# Shaping an antibody Fv against RteC

A phenylalanine, flanked on its helix by glutamates and a histidine, marks the site addressed here on the RteC protein of Bacteroides. Every structure and binding verdict below comes from computation, not experiment.

Target: MNNTIIIAQRAYDCTSVSVNNISRACKEIQEFFLHCNNITELCNSMDTPTICNVLSLLLAGNLSLVKDLSLGKRTELEDAFQILLSDILLNAKKCGIMAQRIGEMTARAKK

Starting Fv: VH: QVQLVESGAEVKKPGSSVKVSCKASGGSLNLHYISWVRQAPGRGLEWMGRFLPIYGTANYAQNFPGRVTITADKSTSTVYMELRSLTSDDTAVYYCAREGKGVGFDVWGQGTMVTVSS VL: AIRMTQSPSTLSASVGDRVTITCRASQTISRWLAWYQQKPGKAPKLLIYDADSLQSGVPSRFSGSGSGTEFTLTISSLQPDDFATYYCQQIDNSGLTTFGQGTRLEIK

Co-folded model of the target and the binder:
Amino acid sequence: MNNTIIIAQRAYDCTSVSVNNISRACKEIQEFFLHCNNITELCNSMDTPTICNVLSLLLAGNLSLVKDLSLGKRTELEDAFQILLSDILLNAKKCGIMAQRIGEMTARAKK
Amino acid sequence: QVQLVESGAEVKKPGSSVKVSCKASGGSLNLHYISWVRQAPGRGLEWMGRFLPIYGTANYAQNFPGRVTITADKSTSTVYMELRSLTSDDTAVYYCAREGKGVGFDVWGQGTMVTVSS
Amino acid sequence: AIRMTQSPSTLSASVGDRVTITCRASQTISRWLAWYQQKPGKAPKLLIYDADSLQSGVPSRFSGSGSGTEFTLTISSLQPDDFATYYCQQIDNSGLTTFGQGTRLEIK
């Protein structure tokens, strides 16, 4: 299993993208995501600077990585985007189930 | 393929406003930034701003402070650019353009000539 | 705002010549640059995106190169159809866009 992405010969560890980083990135892509059938179509609707912004938000929670990421070729950025977004979708399903259960338990405890 | 068709030429007096439309055929504009770019006769290209219909968000060039508004009607795949407080310096061809997947505008409208004369 | 400066402003060349047009950015823009061709009375046509990627349908005699602050458009063997004005363009990560002032290519 590879939890590393390579862009412009630089390695980025994507093993544990935080929930806050996911939330920030989702604000930039959620409307695209709702109107796209798959990650490839979503990627194709965004320009290269936008992909760099989203990747930086996912990896660092801010735009600090954009300068380094922008050295990458479009194909590298697309590949990284698909890897990270696929992992986020899997993790979001897990978090959604857990959040629903916690909410139910909290509601019962209040009364 | 996607084509962008702009509204017809306009003649305006100084101080008035103009609103140019840009309609897509053969596809939707909703997922793309749509930019407006103008070109005065014999001059270069000048970016005015962009709008992303799906988010309703815009970015504007600083050299048009408060004078440009870009909007869209998602149901008709039409984007509009309104330029207010016209002067003769605003006489130009106005293009709409779709932002492609890379850095660059891959589809352009045919251009709308706006003439401002006193 | 990022300033884009093209050189030369006007270039005269003969059919078959190798032509080079340069675009310089006032600060690094990485690979975020496009090249356009515009003929009189027509909208611009995208030639190159992301500094060096050829747009679909554009003849292979056109190529782009560069990264950072200096970028080059090359036409390897000038054809009569290549008489036009050429523009470079950058887009930053906030979406703000700047065009170069243009280079008029005259066939002589």
């Amino acid at each position: 299993m590879n939890n590393t992405i390579i862009i412009a010969q630089r390695a980025y560890d994507c093993t544990s993208v935080s929930v806050n980083n996911i939330s920030r990135a989702c604000k930039e892509i959620q409307e695209f995501f709702l109107h796209c059938n798959n990650i490839t179509e979503l990627c194709n609707s965004m320009d290269t600077p936008t992909i760099c912004n989203v990747l930086s938000l996912l990896l660092a929670g801010n735009l600090s990585l954009v300068k380094d990421l922008s050295l990458g070729k479009r194909t590298e950025l697309e590949d990284a985007f698909q890897i990270l977004l696929s992992d986020i979708l899997l993790n979001a399903k897990k978090c959604g189930i857990m959040a629903q259960r916690i909410g139910e338990m909290t509601a019962r405890a209040k009364k | 393929q996607v084509q962008l068709v702009e509204s017809g030429a306009e003649v305006k007096k100084p101080g008035s406003s103009v609103k140019v439309s840009c309609k897509a055929s053969g596809g939707s504009l909703n997922l793309h930034y749509i930019s407006w770019v103008r070109q005065a006769p014999g001059r270069g290209l000048e970016w005015m701003g962009r709008f992303l219909p799906i988010y309703g968000t815009a970015n504007y060039a600083q050299n048009f402070p408060g004078r440009v508004t870009i909007t869209a009607d998602k149901s008709t795949s039409t984007v509009y650019m309104e330029l207010r407080s016209l002067t003769s310096d605003d006489t130009a061809v106005y293009y709409c353009a779709r932002e492609g997947k890379g850095v660059g505008f891959d589809v352009w409208g045919q251009g709308t000539m706006v003439t401002v004369s006193s | 705002a990022i300033r884009m400066t093209q050189s030369p402003s006007t270039l005269s060349a003969s059919v078959g010549d190798r032509v080079t047009i340069t675009c310089r950015a006032s600060q690094t823009i990485s690979r975020w640059l496009a090249w356009y061709q515009q003929k009189p009375g027509k909208a611009p046509k995208l030639l190159i995106y992301d500094a060096d990627s050829l747009q679909s349908g554009v003849p292979s005699r056109f190529s782009g190169s560069g990264s950072g602050t200096e970028f080059t458009l090359t036409i390897s063997s000038l054809q009569p159809d290549d008489f036009a004005t050429y523009y470079c363009q950058q887009i930053d990560n906030s979406g703000l866009t700047t065009f170069g002032q243009g280079t008029r290519l005259e066939i002589k």

H: and L: mark the binder's heavy and light chains, each numbered sequentially; unprefixed residues belong to the target. Each mutant is compared with the parent sequence, the best design so far.

## Mutant 1

Would H:Gly102→Leu, L:Ser30→Ala and L:Asp92→Leu outcompete the parent sequence? H:Gly102 grazes Asp47, Thr48 and Arg74, L:Ser30 hydrogen-bonds to Ser70, and L:Asp92 brushes Pro49.

No, the mutant is predicted to lose heavily. It finds no reliable placement, so crowding at the former glycine is only a guess.

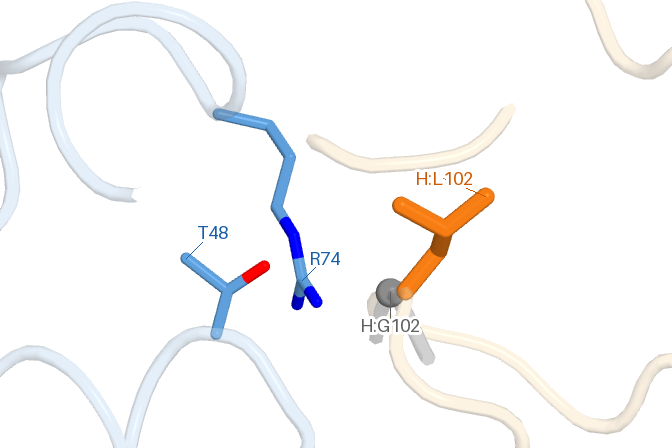
H:Gly102→Leu near Thr48 and Arg74, with the old side chain gray, the new one orange and target residues blue. Throughout, dashed lines are the polar contacts of just the one model drawn; some don't hold up in repeat predictions, and the text doesn't count them.

## Mutant 2

Is the combination of H:Tyr55→Phe, H:Val103→Asn and L:Asp50→Glu worth pursuing? H:Tyr55 hydrogen-bonds to the backbone from Lys27 to Glu31 and lies against Glu31 and Phe32. H:Val103 covers Pro49, and L:Asp50 hydrogen-bonds to Thr48.

No, computed binding is far worse, with no settled pose. Phenylalanine lacks tyrosine's hydrogen-bonding hydroxyl, though any of the mutations could be responsible.

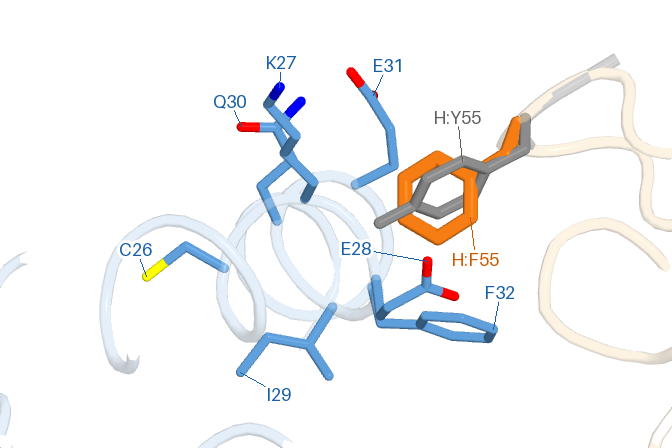
H:Tyr55→Phe, overlaid on the parent pose, beside Cys26 through Phe32.

## Mutant 3

Are H:Leu52→Lys, H:Tyr55→Asn and L:Trp32→Ser favourable changes? H:Leu52 and H:Tyr55 both touch Phe32, while L:Trp32 spans Pro49, Cys52, Val66 and Ser70.

No, they are predicted to be very unfavourable. The pose becomes uncertain, perhaps because both chains give up nonpolar surface.

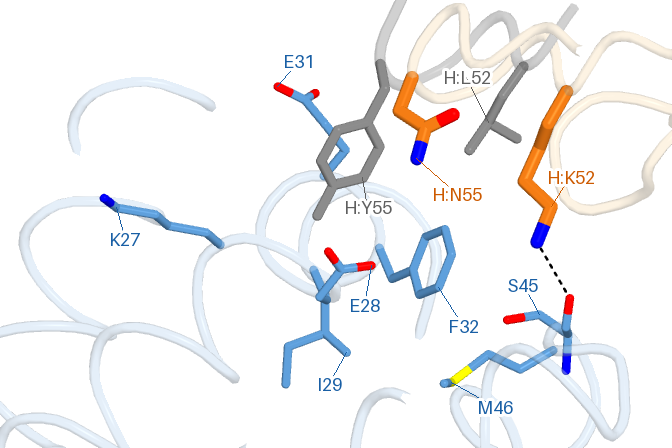
H:Tyr55→Asn and H:Leu52→Lys near Glu28, Glu31, Phe32 and Met46.

## Mutant 4

Would H:Tyr55→Lys alone hurt the binder's grip? This tyrosine, in CDR-H2, binds the helix backbone beside Glu31.

No, the modelled grip improves, and this becomes the parent sequence. Lysine hydrogen-bonds to the Glu28 backbone, lies along Glu31 and forms a salt bridge with it. Charge pairing apparently outweighs the lost ring, even though L:Trp32 leaves Val66 and L:Asn93 releases Asn53.

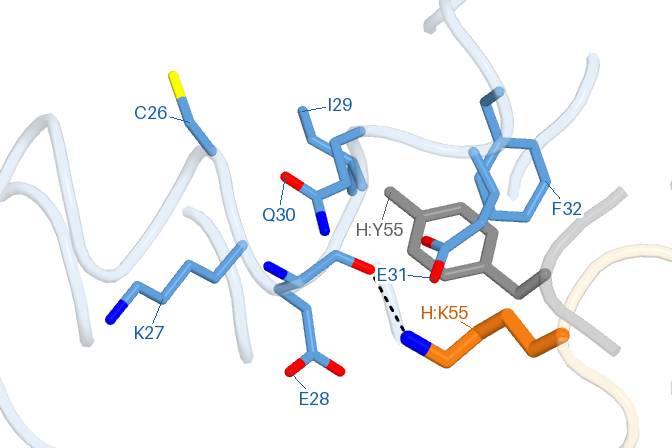
H:Tyr55→Lys beside Glu28, Glu31 and Phe32.

## Mutant 5

Could H:Arg50→Leu, H:Gly100→Arg and L:Ser30→Ala beat the parent sequence? Both heavy-chain residues skim Asp47, and L:Ser30 rests on Ser70.

No, predicted binding falls far behind, without a dependable pose. The modest original contacts do not explain so large a loss.

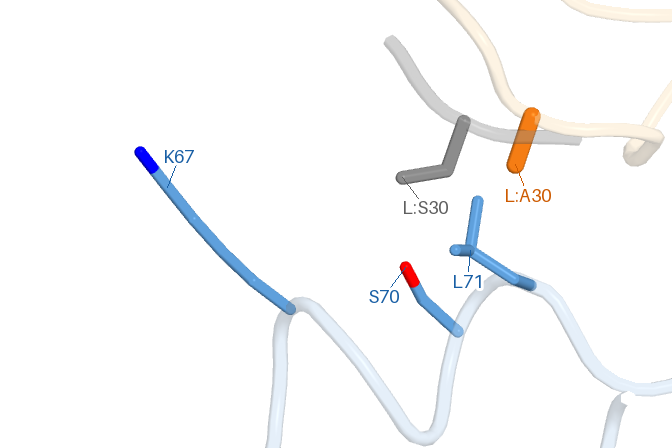
L:Ser30→Ala near Lys67, Ser70 and Leu71.

## Mutant 6

Is there promise in H:Lys55→Glu with L:Asp50→Arg? H:Lys55 pairs with Glu31, and L:Asp50 hydrogen-bonds to Thr48.

No, expected binding is far worse, and no convincing complex emerges. Glutamate would plausibly repel Glu28 and Glu31, but the two charge reversals cannot be separated.

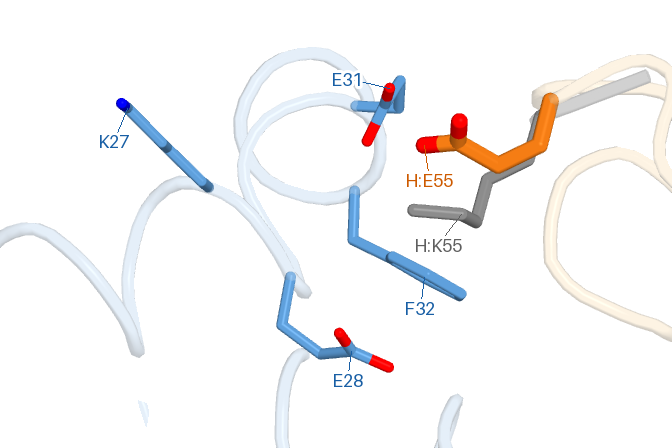
H:Lys55→Glu, overlaid on the parent pose, near Glu28 and Glu31.

## Mutant 7

Do L:Trp32→Tyr, L:Asn93→Tyr and L:Thr97→Ile favour binding? L:Trp32 touches Pro49, Cys52 and Ser70; the others make no lasting contact.

Yes, strongly so in the prediction, and all three carry forward. L:Tyr32 keeps Pro49 and Ser70, L:Tyr93 reaches Val66 and Lys67, and L:Ile97 stays off the target. H:Lys55 gains a hydrogen bond to the Lys27 backbone, while L:Ser30 gains one to the Lys67 backbone and meets Leu71. The added ring in CDR-L3 may cover unused surface, but the credit is shared.

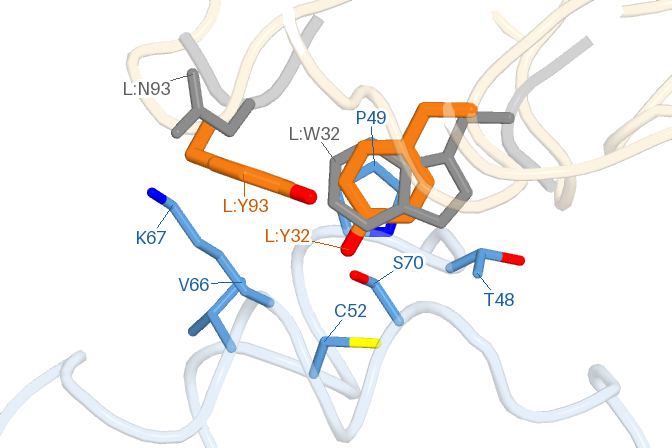
L:Trp32→Tyr and L:Asn93→Tyr near Pro49, Val66, Lys67 and Ser70.

## Mutant 8

Would H:Tyr33→Arg, H:Glu99→Ile and L:Tyr32→Ala loosen the hold? H:Tyr33 grazes Asp47, H:Glu99 puts a like charge near it, and L:Tyr32 covers Pro49 and Ser70.

Yes, the computed hold is far weaker, and the placement is unclear. Alanine may leave Pro49 uncovered, masking any relief from removing the acid.

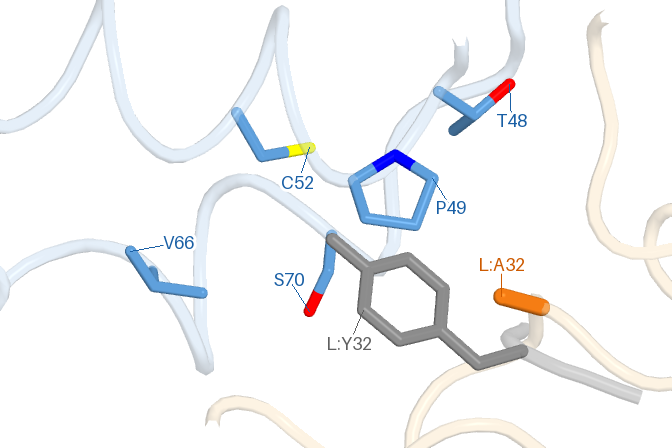
L:Tyr32→Ala, overlaid on the parent pose, near Pro49 and Ser70.

## Mutant 9

Would H:Leu31→Lys with L:Tyr93→Asn outdo the parent sequence? H:Leu31 sits against Phe32 and His35, and L:Tyr93 against Val66 and Lys67.

No, it is predicted to lose badly. H:Lys31 bonds to the His35 backbone and forms a salt bridge with Glu41 but abandons Phe32, while L:Asn93 hardly reaches Val66. The polar gains seem not to repay the lost packing.

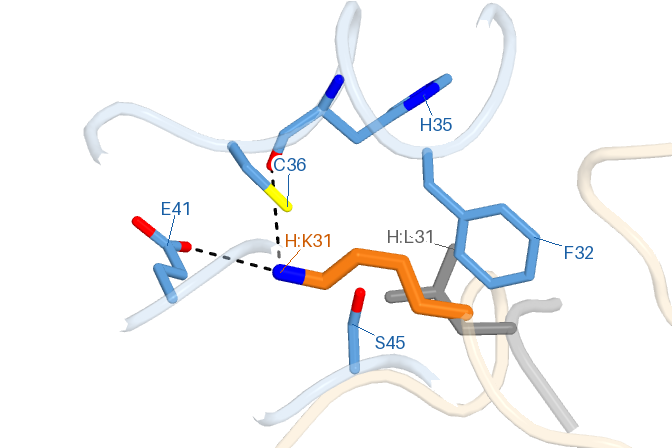
H:Leu31→Lys near Phe32, His35, Glu41 and Ser45.

## Mutant 10

Is L:Arg31→Lys worth taking further? The arginine leans on Leu71 and the similarly charged Lys73.

Not for binding, which is modelled as about the same, so arginine stays. Lysine keeps Leu71 and leaves Lys73, but the salt bridge from L:Asp52 to Lys73 disappears, as does the bond from H:Lys55 to Lys27. Reduced repulsion may offset these losses.

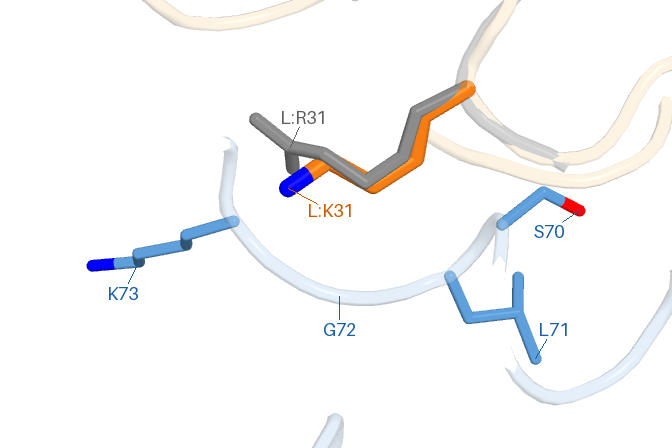
L:Arg31→Lys beside Leu71 and Lys73.

## Mutant 11

Are H:Lys55→Met, L:Arg31→His and L:Tyr32→Phe helpful? The original residues engage Glu31, Leu71 and Pro49, respectively, among other neighbours.

No, the prediction is far worse and offers no trustworthy pose. Methionine cannot form the Glu31 salt bridge, which is one possible cause.

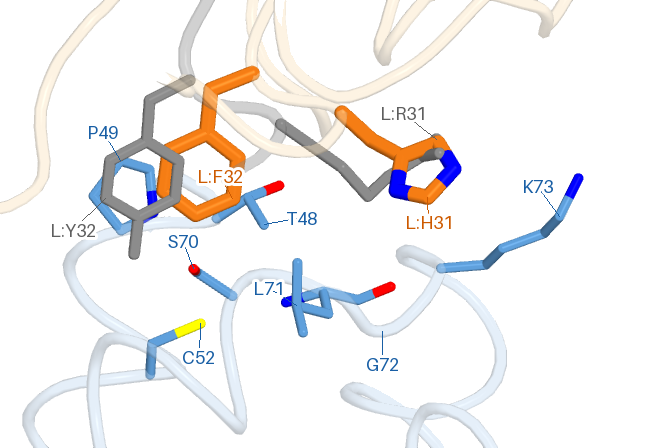
L:Tyr32→Phe and L:Arg31→His near Pro49, Ser70, Leu71 and Lys73.

## Mutant 12

Would L:Ser30→Tyr, L:Tyr32→Ser and L:Tyr93→Phe weaken binding? L:Ser30 hydrogen-bonds to Ser70 and the Lys67 backbone, L:Tyr32 covers Pro49, and L:Tyr93 meets Val66 and Lys67.

Yes, predicted binding drops sharply. L:Tyr30 makes contact without those hydrogen bonds, L:Ser32 loses the target, and L:Phe93 keeps only Val66. A ring at L:30 apparently cannot make up for these combined losses.

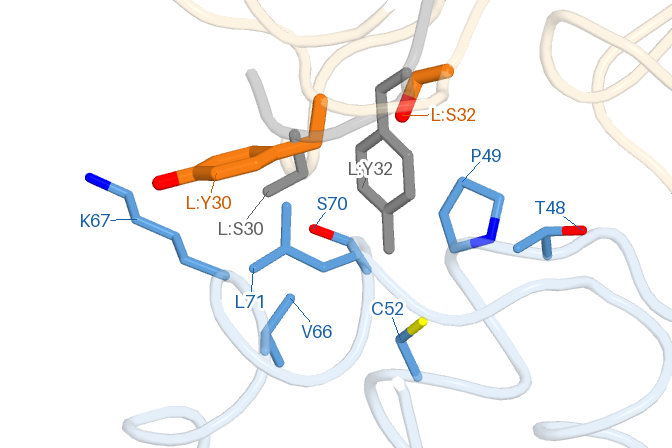
L:Ser30→Tyr and L:Tyr32→Ser near Pro49, Lys67, Ser70 and Leu71.

## Mutant 13

Could H:Leu52→Ile overtake the parent sequence? The leucine now only brushes Phe32.

No, it is expected to trail by far. Isoleucine packs more closely on Phe32, but H:Lys55 trades its Glu31 salt bridge for one with Glu28 and releases Lys27, while L:Ser30 releases Lys67. Branching nearer the backbone may shift the loop and the whole fit.

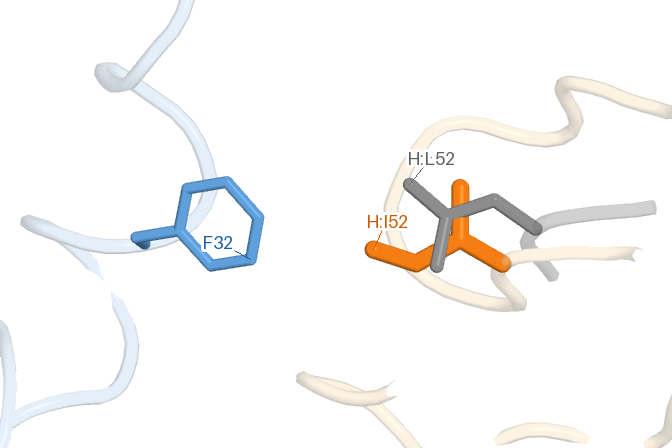
H:Leu52→Ile beside Phe32.

## Mutant 14

Is H:Ile54→Val with H:Glu99→Ser worth pursuing? H:Ile54 touches Glu31, Phe32 and His35, while H:Glu99 sits near the like-charged Asp47.

Yes, computed binding is better, making this the parent sequence. H:Val54 keeps Glu31 and Phe32, and neutral H:Ser99 just grazes Asp47. Relief of repulsion is a likely reason, although neither mutation is tested alone.

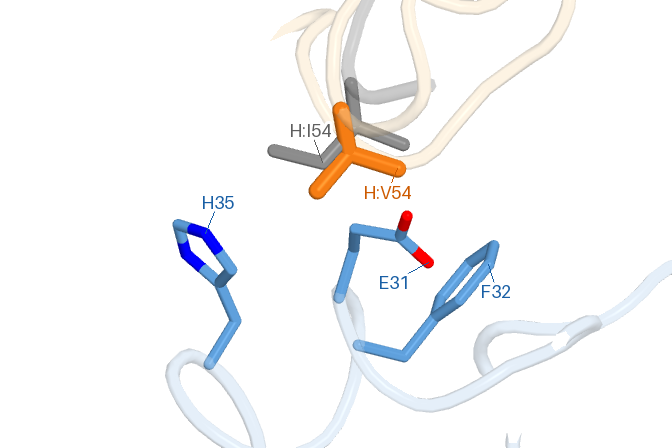
H:Ile54→Val near Glu31, Phe32 and His35.

## Mutant 15

Are H:Gly100→Asn, L:Tyr32→Trp and L:Tyr93→Ser changes for the better? H:Gly100 skims Asp47, L:Tyr32 lies on Pro49 and Ser70, and L:Tyr93 on Val66 and Lys67.

No, they are modelled as unfavourable. H:Asn100 adds little and L:Trp32 adds Thr48 and Cys52, but L:Ser93 scarcely touches Val66, and L:Ser30 loses its hydrogen bonds. Those losses probably outweigh the broader ring.

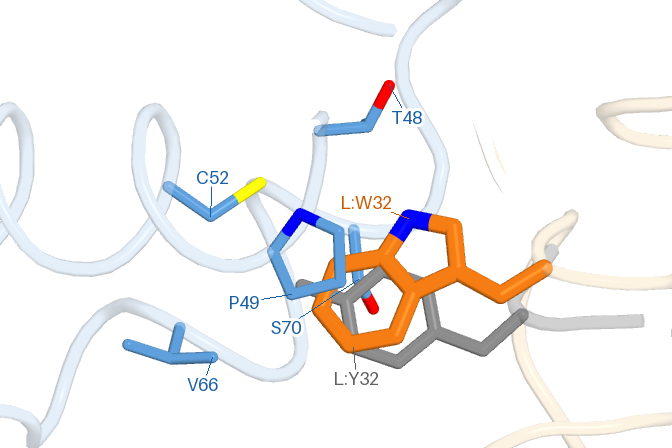
L:Tyr32→Trp near Thr48, Pro49, Cys52 and Ser70.

## Mutant 16

Would L:Tyr32→Arg cost the binder its grip? The tyrosine ring rests on Pro49 and Ser70.

No, predicted binding holds roughly steady, and tyrosine stays. Arginine still covers Pro49 and hydrogen-bonds to Ser70, which L:Ser30 stops doing. An aromatic ring therefore seems dispensable here.

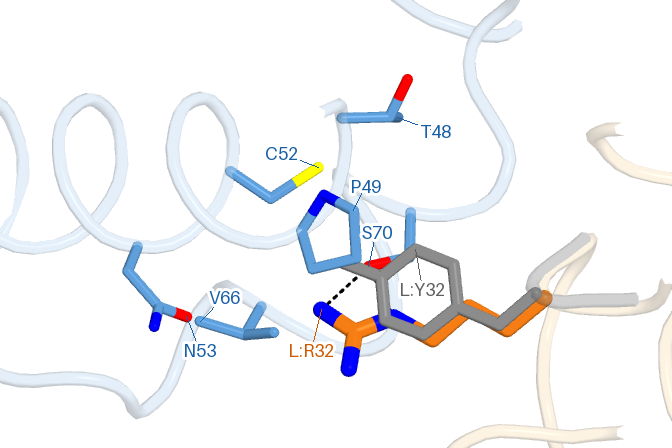
L:Tyr32→Arg near Pro49, Val66 and Ser70.

## Mutant 17

Would L:Tyr32→Glu outcompete the parent sequence? Again, the contacts at stake are Pro49 and Ser70.

No, it is predicted to lose by a wide margin. Glutamate leaves both and hydrogen-bonds to Thr48. Although H:Arg50 gains a salt bridge to Asp47, H:Lys55 loses its bridge to Glu31 and H:Lys101 its backbone bond to Thr48. Uncovering Pro49 may let the whole binder shift.

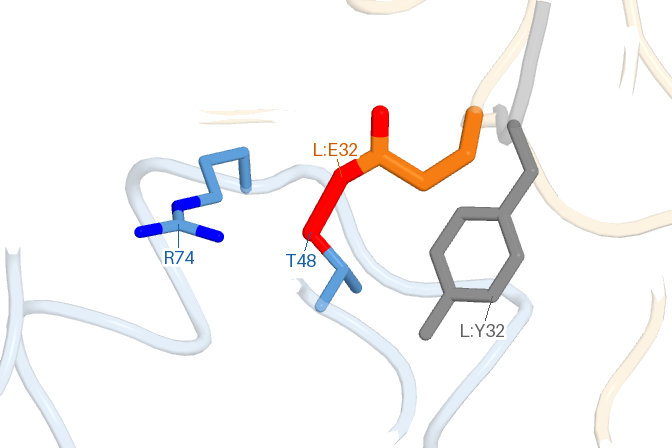
L:Tyr32→Glu near Thr48 and Arg74, with the parent binder overlaid on the new pose.

## The resulting design

Mutant 14 is the best overall, with a confidently modelled interface and far better predicted binding than the start. It carries H:Ile54→Val, H:Tyr55→Lys, H:Glu99→Ser, L:Trp32→Tyr, L:Asn93→Tyr and L:Thr97→Ile.

Final Fv: VH: QVQLVESGAEVKKPGSSVKVSCKASGGSLNLHYISWVRQAPGRGLEWMGRFLPVKGTANYAQNFPGRVTITADKSTSTVYMELRSLTSDDTAVYYCARSGKGVGFDVWGQGTMVTVSS VL: AIRMTQSPSTLSASVGDRVTITCRASQTISRYLAWYQQKPGKAPKLLIYDADSLQSGVPSRFSGSGSGTEFTLTISSLQPDDFATYYCQQIDYSGLITFGQGTRLEIK

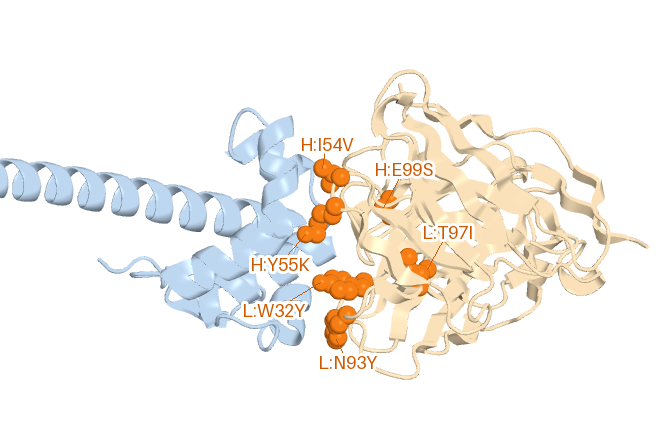
The whole final complex, with the target pale blue, the binder pale orange and side chains that differ from the start as orange spheres.

## What does this target want?

On the heavy chain, the predictions favour lysine at H:55, paired with Glu31, and nonpolar side chains at H:31, H:52 and H:54 around Phe32, with leucine preferred to isoleucine at H:52. A small neutral residue appears to suit H:99 beside Asp47. H:Lys101, never varied, bonds to Thr48 and pairs with Glu78, while H:Val103 covers Pro49.

On the light chain, they favour a large side chain over Pro49 at L:32, where tyrosine and arginine fare alike, and tyrosine at L:93 against Val66 and Lys67. The best model also keeps serine at L:30 bonded to Ser70, a long side chain at L:31 on Leu71, and aspartates at L:50 and L:52 for Thr48 and Lys73.

The clearest things to avoid are glutamate at L:32 and isoleucine at H:52, each predicted to be costly alone. Shrinking L:32 or L:93 and removing the positive charge at H:55 also look risky, though that evidence comes from combined mutations.